Scientist: The target is bacterial elongation factor Ts, with this sequence: MKRKNIMNNSESTKAISIELIKSLREKTSASVMECKRALVEVEGDFEKAIALLKKKGIAIAQKKANRATKEGCIGAYIHTGGKLGVLVEVNCETDFVARTPEFNEIINDIAMQIAASDPKYIDTSSITQECIDEVKASLLKEIEASSEPIEDKDKLLEEKLKIYLSEVSLYDQPFIKDPALTIRELIQNAIAKFGENITISRFIRYKLGEA

The starting minibinder is: SQIEELIADVERLADNANGMSEDDIRFEVITLYRKHMRRARREGASAELKELIEDLQKMFLGAKAIYEREGGTKKGAQILFLRELRADLVELAQ

Here is the predicted structure of the unmutated complex.
């Protein structure tokens, strides 16, 4: 194997174009080298490369998920008109990451997300089983009141429950700037990018006149 | 009534959308979805009304293929979706 620095199987070559690497970087936010390796591994299949990079990022985030996060920043967002405001604490492992523009941009995005989408919980783990059971009972009544024949009520109930959880759990909300991503995926991508655990610890949202 | 308020809210957003960014439209769409779905759950609403309120959530999630047929912009598709939703709400209110 004389030419290890060349894209090894790349005599088939169309798979490793600069434009393909650039497109993958834009889609995944992975480094140039990671995108190149992913494309080589899947022989230029763009969709398989996306899936591979997502899987690797999830694995990195899972490995780091138990690390203590004692640094970070407070983010703030005041919506136009001054009638809606958010404070959020986002933590990371080191002050070095906390001071980067890239980390602070993510915090600002999370603050704006909370303002727009009004989550009630950080994650579903904070929701009591009693609350989940009450929501399920309400959704089932809604399904049974429908005049449509329902082939699989259990499947429809689970789908509606998933939608509800995606509304009230910050981590499970679609990201306002890119609804193809959840906030969980946004954080997983950040953990993979920075190489540090990152957590959303708490938030408060005020809307003028609301209790 | 809730359906009359929802019609007015959707119409106002559709009328103002040309002066807004795509992100600002998404911000307002999800805000309307939450406002009206919470009211519908609290006060009770028909399944038909709840389905129409859920169309705001579908719009937010970027079902853009629904409305891109005219070589149009994402904003144009958003406005068309809002206009059609308003029409469906008016029909339901009758």

All structures and binding changes here come from computational prediction, not measurement.

In the first trial, could K58→Q weaken the interaction with the target?

Colleague: Unlikely; predicted binding stays similar. Position 58 is on the binder's third helix, and neither lysine nor glutamine makes lasting contact with the target, so the charge seems dispensable. The starting design remains the incumbent, the best so far.

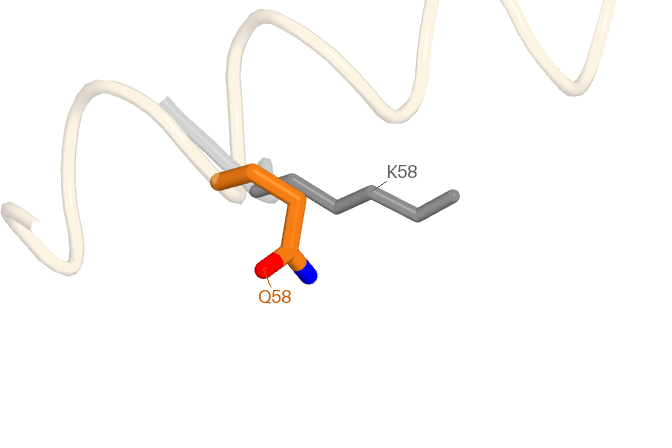
K58→Q, with the old side chain gray and the new one orange; target residues, blue in close-ups, are too distant to appear here. Dashes in these pictures mark polar contacts in a single prediction; the text follows the consensus of the predictions, so the two can differ.

Scientist: How would you describe the impact of F27→I on binding?

Colleague: Negligible, most likely, so the incumbent stays. F27, on the binder's second helix, nestles among the target's Y77, H79, L84, M112, A115, A116 and I176. The smaller isoleucine keeps Y77, H79, M112 and A116. The binder also shifts: its D23 meets target M112 and its D24 hydrogen-bonds to target T80, while its R38 loses a salt bridge to target D118. Gains and losses may roughly cancel.

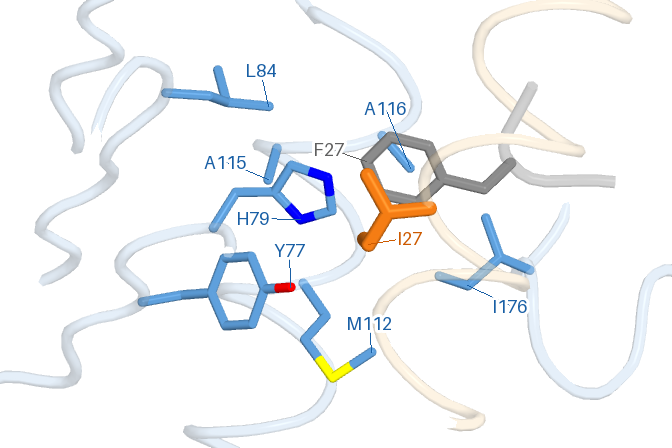
F27→I among target residues Y77, H79, L84, M112, A115, A116 and I176.

Scientist: Assess whether F27→N/E54→Y damages binding to the target.

Colleague: It does; predicted binding suffers badly, and both changes are dropped. The binder can no longer be placed reliably. Asparagine puts a small polar amide where phenylalanine fills a largely hydrophobic pocket, which is a plausible cause. Binder E54, on the third helix, has no stable target contact to lose, but this trial cannot separate the changes.

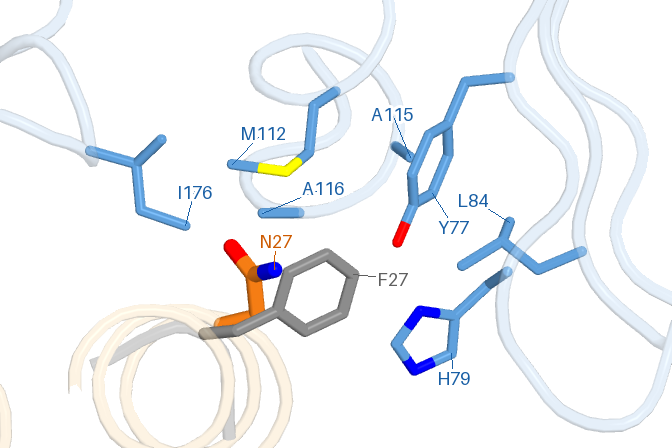
F27→N laid onto the incumbent's pose, near target Y77, H79, L84 and M112.

Scientist: True or false: R26→M/F27→G would boost the binder's affinity for the target.

Colleague: False; predicted affinity falls steeply, with no dependable bound arrangement. In the incumbent, R26 lies against the target's I176 and P179. Methionine keeps a long chain there without the charge, while glycine leaves the neighboring pocket empty and tends to destabilize helices. I suspect the glycine, though either change could contribute. Neither is kept.

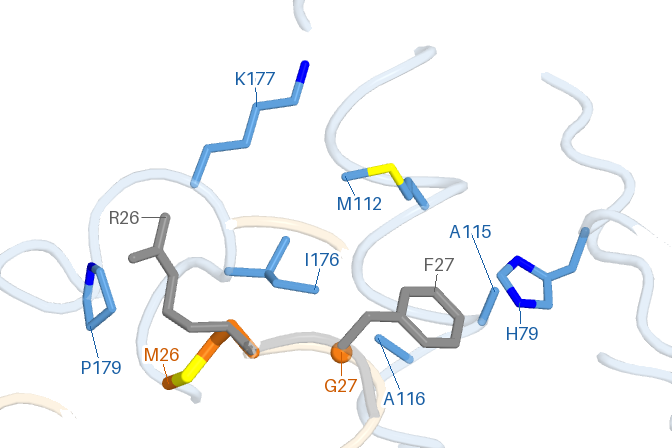
R26→M/F27→G laid onto the incumbent's pose, near target H79, M112, I176 and P179.

Scientist: Would you expect D23→H to loosen this binder's hold on the target?

Colleague: Yes, the predicted hold loosens greatly, so aspartate stays. D23, on the second helix, only grazes the target's I176 and K177, yet with histidine the binder finds no convincing placement. Such light contacts don't explain so large an effect, although losing a negative charge near that lysine may matter.

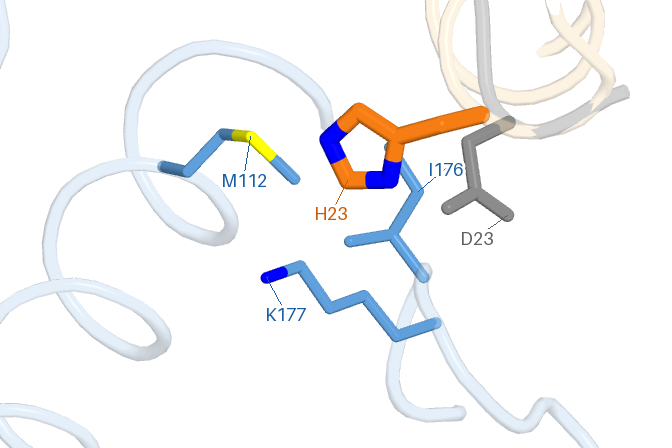
D23→H laid onto the incumbent's pose, beside target M112, I176 and K177.

Scientist: F27→W: keep or toss, binding-wise?

Colleague: Toss; modelled binding is far worse. Tryptophan is aromatic too, but its fused rings are bulkier, and its position on the target is uncertain. The space that phenylalanine occupies between target Y77, L84 and M112 may be too tight for it.

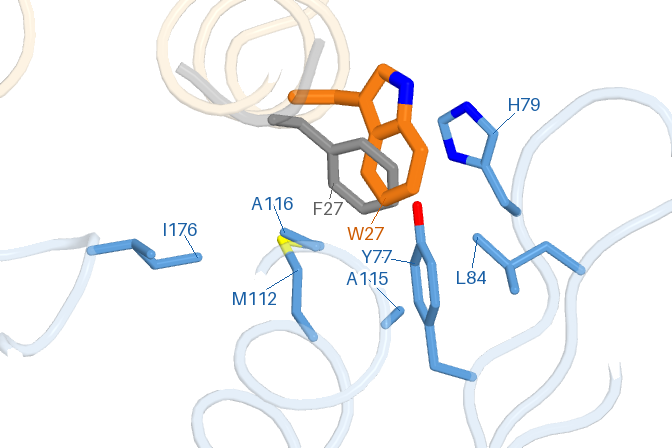
F27→W among target Y77, H79, L84, M112 and A116.

Scientist: Could F27→H weaken the interaction?

Colleague: Yes, it likely weakens it a great deal, and the incumbent stands. No trustworthy complex emerges. Histidine offers a flat ring without extra bulk, but its nitrogens need hydrogen-bond partners when buried. Against the target's L84, M112 and A115, being nonpolar seems to count for more than having a ring.

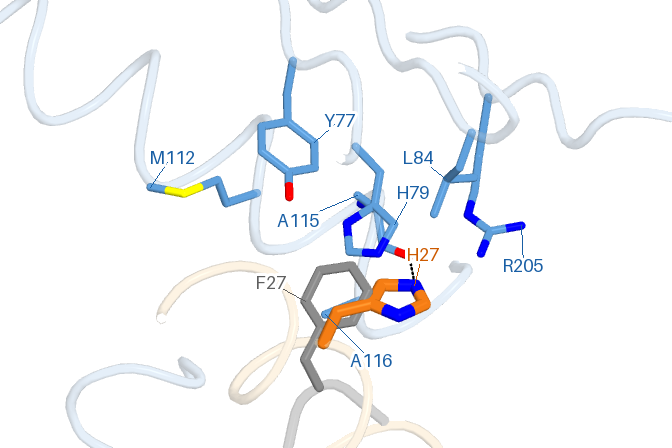
F27→H with target Y77, H79, L84, M112 and R205.

Scientist: What impact does I30→H/T31→L have on binding?

Colleague: Positive, most likely, and this pair on the second helix makes the new incumbent. Binder I30 touches target A116; histidine keeps that contact, reaches I176 and hydrogen-bonds to S117, which may suit a spot where polar and nonpolar groups meet. Leucine at 31, like threonine, only brushes A116.

The binder also shifts. Its D23, D24 and R26 gain contacts with target M112, T80 and K177, respectively, while its R26, F27 and Y33 lose links to P179, I176 and E167. Neither change can take the credit alone.

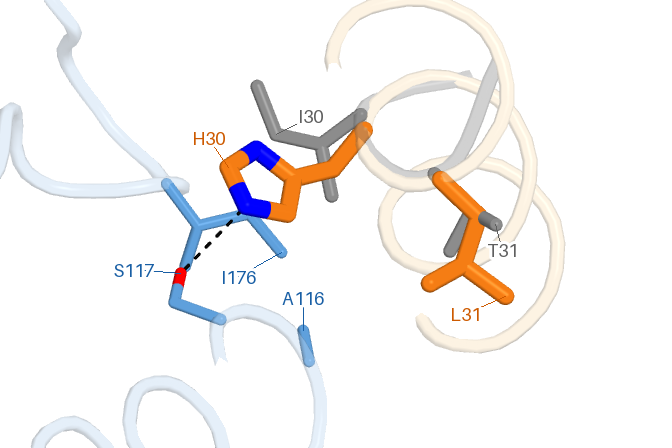
I30→H/T31→L near target A116, S117 and I176, with the old binder laid onto the new pose.

Scientist: On that incumbent, assess whether F27→E damages binding.

Colleague: It does; computed binding suffers severely, so F27 stays. Its ring still sits against target Y77, H79, L84, M112, A115 and A116, whereas the glutamate variant has no reliable placement. Stripping water from a carboxylate to bury it there is probably too costly.

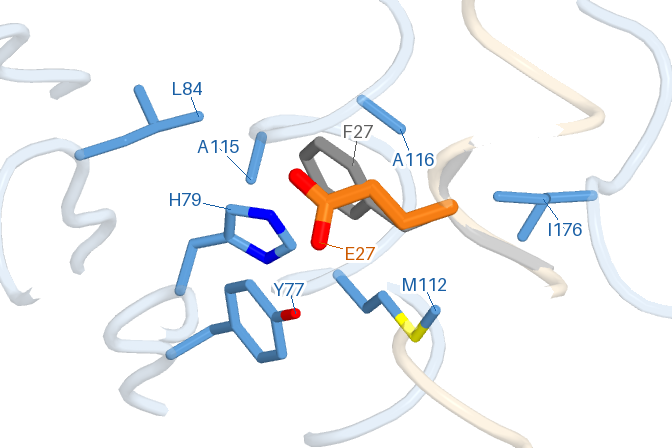
F27→E laid onto the incumbent's pose, among target Y77, H79, L84 and M112.

Scientist: True or false: F60→P would boost affinity.

Colleague: True, predicted affinity rises sharply, and proline joins the incumbent. F60, on the third helix, touches target P174 and I176 in the starting design but has no steady partner after the shift. Proline rests against target K177 and P179. Binder D23 gains a salt bridge to K177, and binder H30 and L31 settle against S117 and A116, although some contacts go, including binder R38's salt bridge to target E167.

Proline often disrupts helices, but here its compact ring, or a local bend, may let the binder fit the target's loop more closely.

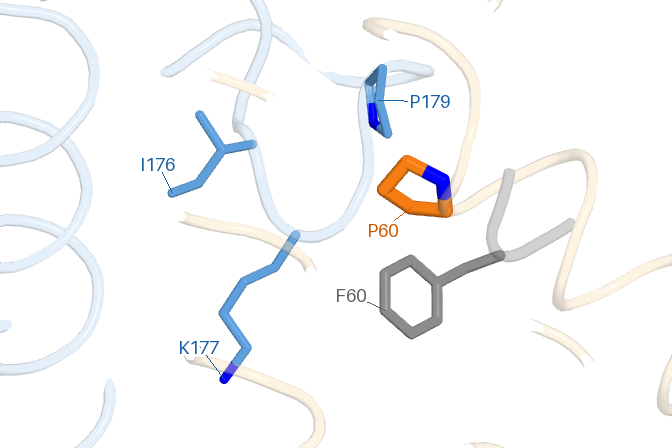
F60→P beside target I176, K177 and P179.

Scientist: Would you expect E28→Y to loosen the hold?

Colleague: Yes, it loosens in the model, so glutamate stays. E28, on the second helix, hydrogen-bonds to target H79. Tyrosine also makes that bond and adds packing against H79, so the contacts don't account for the decline. Extra contact need not mean a better design.

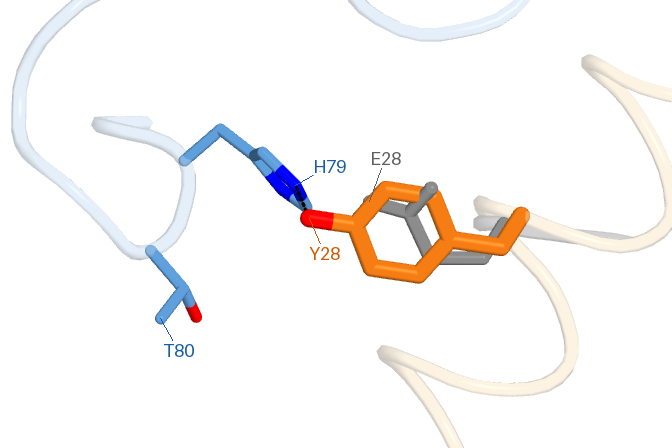
E28→Y beside target H79 and T80.

Scientist: D24→E: keep or toss?

Colleague: Either, as predicted binding is about the same; the incumbent retains D24. Both acids hydrogen-bond from the second helix to target T80, and with glutamate, binder D23 also leans on target K177. The site apparently tolerates a longer side chain carrying the same carboxylate.

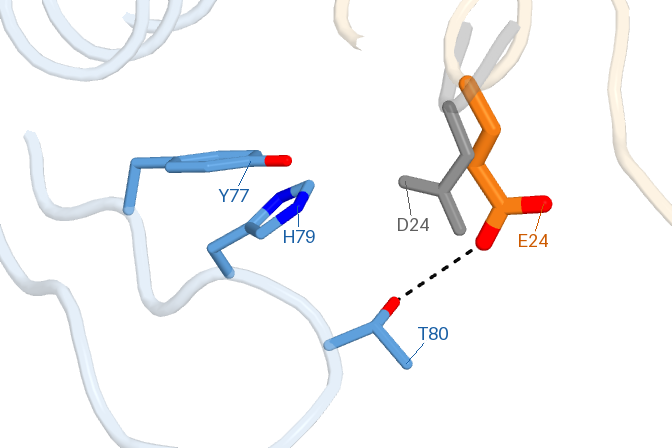
D24→E beside target Y77, H79 and T80.

Scientist: Could L61→N weaken the interaction?

Colleague: Unlikely; it is expected to stay similar, leaving the incumbent as it is. L61, on the third helix, lies against target P179. Asparagine gives that up for a hydrogen bond to target D178, so a polar contact seems to compensate for a hydrophobic one.

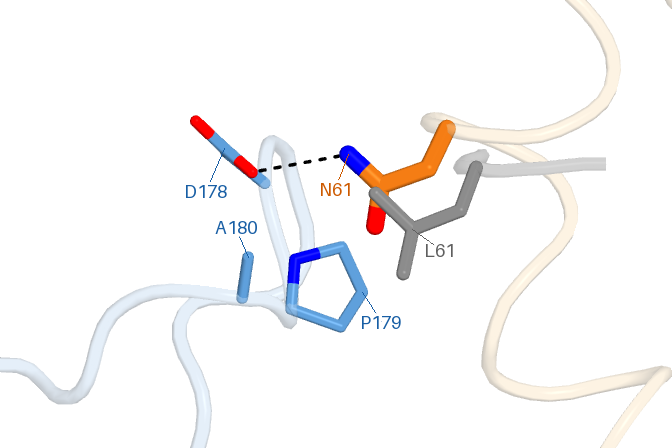
L61→N beside target D178, P179 and A180.

Scientist: How would you describe the impact of R34→S?

Colleague: Strongly negative, most likely, so arginine stays. From the second helix, R34 hydrogen-bonds to the backbone of target A116, lies along S117 and forms a salt bridge with D118. Serine, short and uncharged, holds none of these. Their value appears to outweigh any repulsion between arginine and the target's nearby R205.

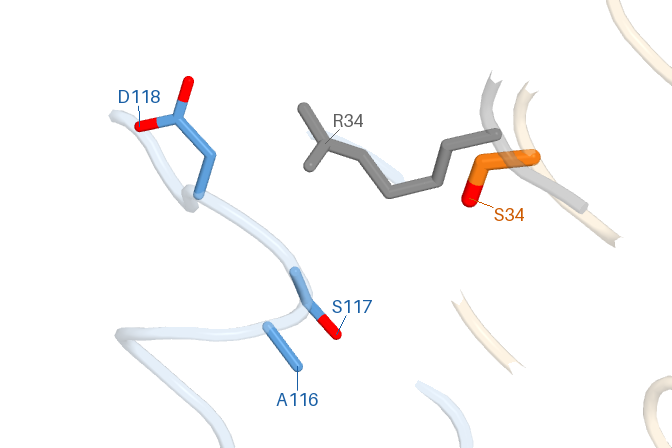
R34→S beside target A116, S117 and D118.

Scientist: Assess whether L61→K damages binding.

Colleague: It does; predicted binding suffers greatly, and the change is discarded. Lysine loses leucine's contact with target P179 and finds no lasting replacement, even with the acidic D178 nearby. Binder L31 also parts from target A116. Unlike asparagine, lysine seems to offer nothing in return for the lost packing.

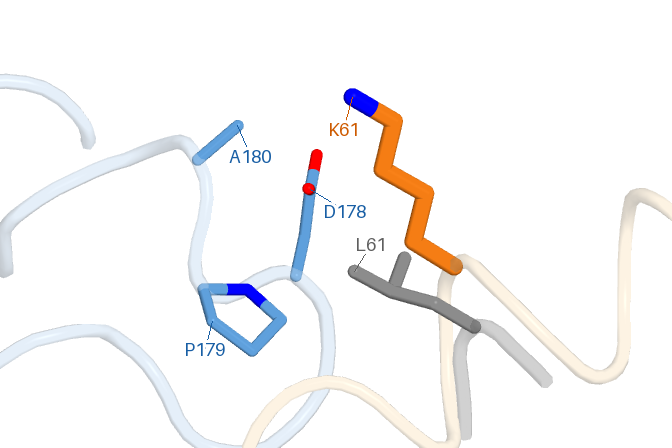
L61→K beside target D178, P179 and A180.

Scientist: True or false: R26→I would boost affinity.

Colleague: True, computed affinity goes up, making this the incumbent. Arginine at this second-helix position rests against target K177, itself positively charged. Isoleucine instead meets target M112 and I176. Its branched hydrocarbon probably suits those nonpolar side chains and extends the hydrophobic patch around binder F27.

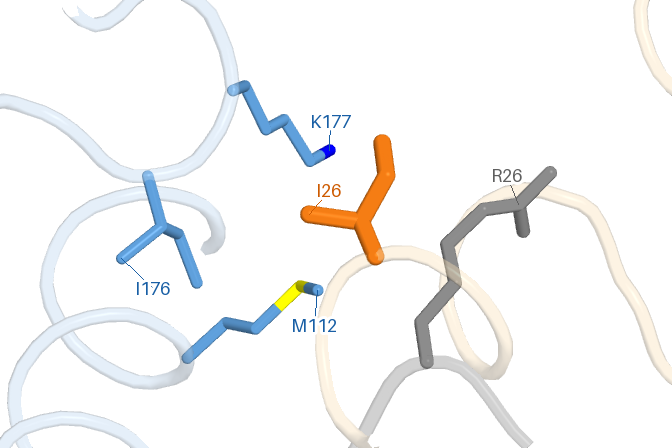
R26→I beside target M112, I176 and K177.

Scientist: Would you expect L61→I to loosen the hold?

Colleague: No, the predicted hold is essentially unchanged, and L61 remains. In this incumbent, leucine touches target P179 and A180, and isoleucine does likewise. That stretch of loop seems indifferent to where the side chain branches.

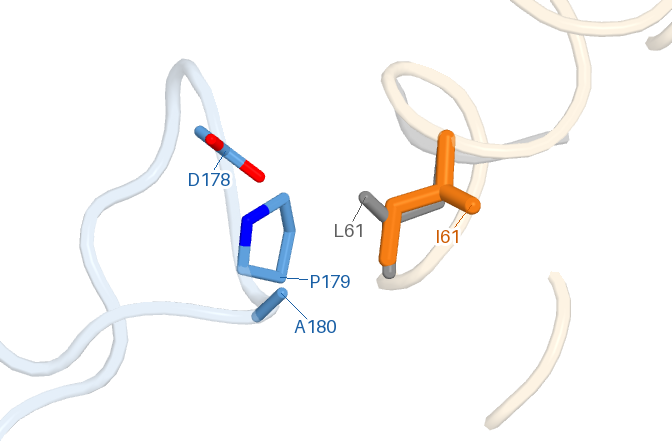
L61→I beside target D178, P179 and A180.

Scientist: Which design is best overall?

Colleague: The one carrying R26→I/I30→H/T31→L/F60→P, which is predicted to bind far better than the start, with a confidently modelled interface. Its sequence is: SQIEELIADVERLADNANGMSEDDIIFEVHLLYRKHMRRARREGASAELKELIEDLQKMPLGAKAIYEREGGTKKGAQILFLRELRADLVELAQ

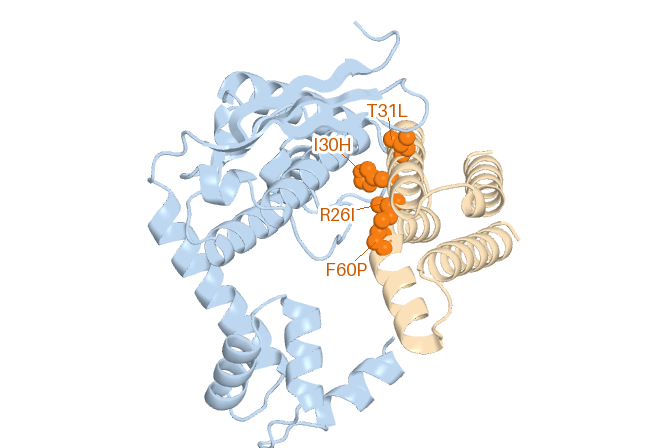
The whole final complex, with the target pale blue, the binder pale orange and the side chains that differ from the start as orange spheres.

Scientist: So what does this target want from a binder?

Colleague: The predictions favor a hydrophobic center on the binder's second helix. Position 27 needs a nonpolar side chain sized for the pocket around target Y77, L84 and M112, with phenylalanine or isoleucine serving. Beside it, isoleucine at 26 does better than arginine.

Around that center, they favor polar partners: binder R34 for target D118 and the A116 backbone, aspartate at 23 near target K177, either acid at 24 for target T80, and glutamate over tyrosine at 28 for target H79. Binder H30 and L31 are supported only as a pair. Binder R41 also forms a salt bridge with target E167, though no trial tests it.

On the third helix, the predictions favor proline at 60 against the target's K177 and P179, at least in the shifted pose, and leucine, isoleucine or asparagine at 61 to stay in touch with the same loop. They argue most strongly against polar, charged or oversized residues at 27, histidine at 23, serine at 34 and lysine at 61.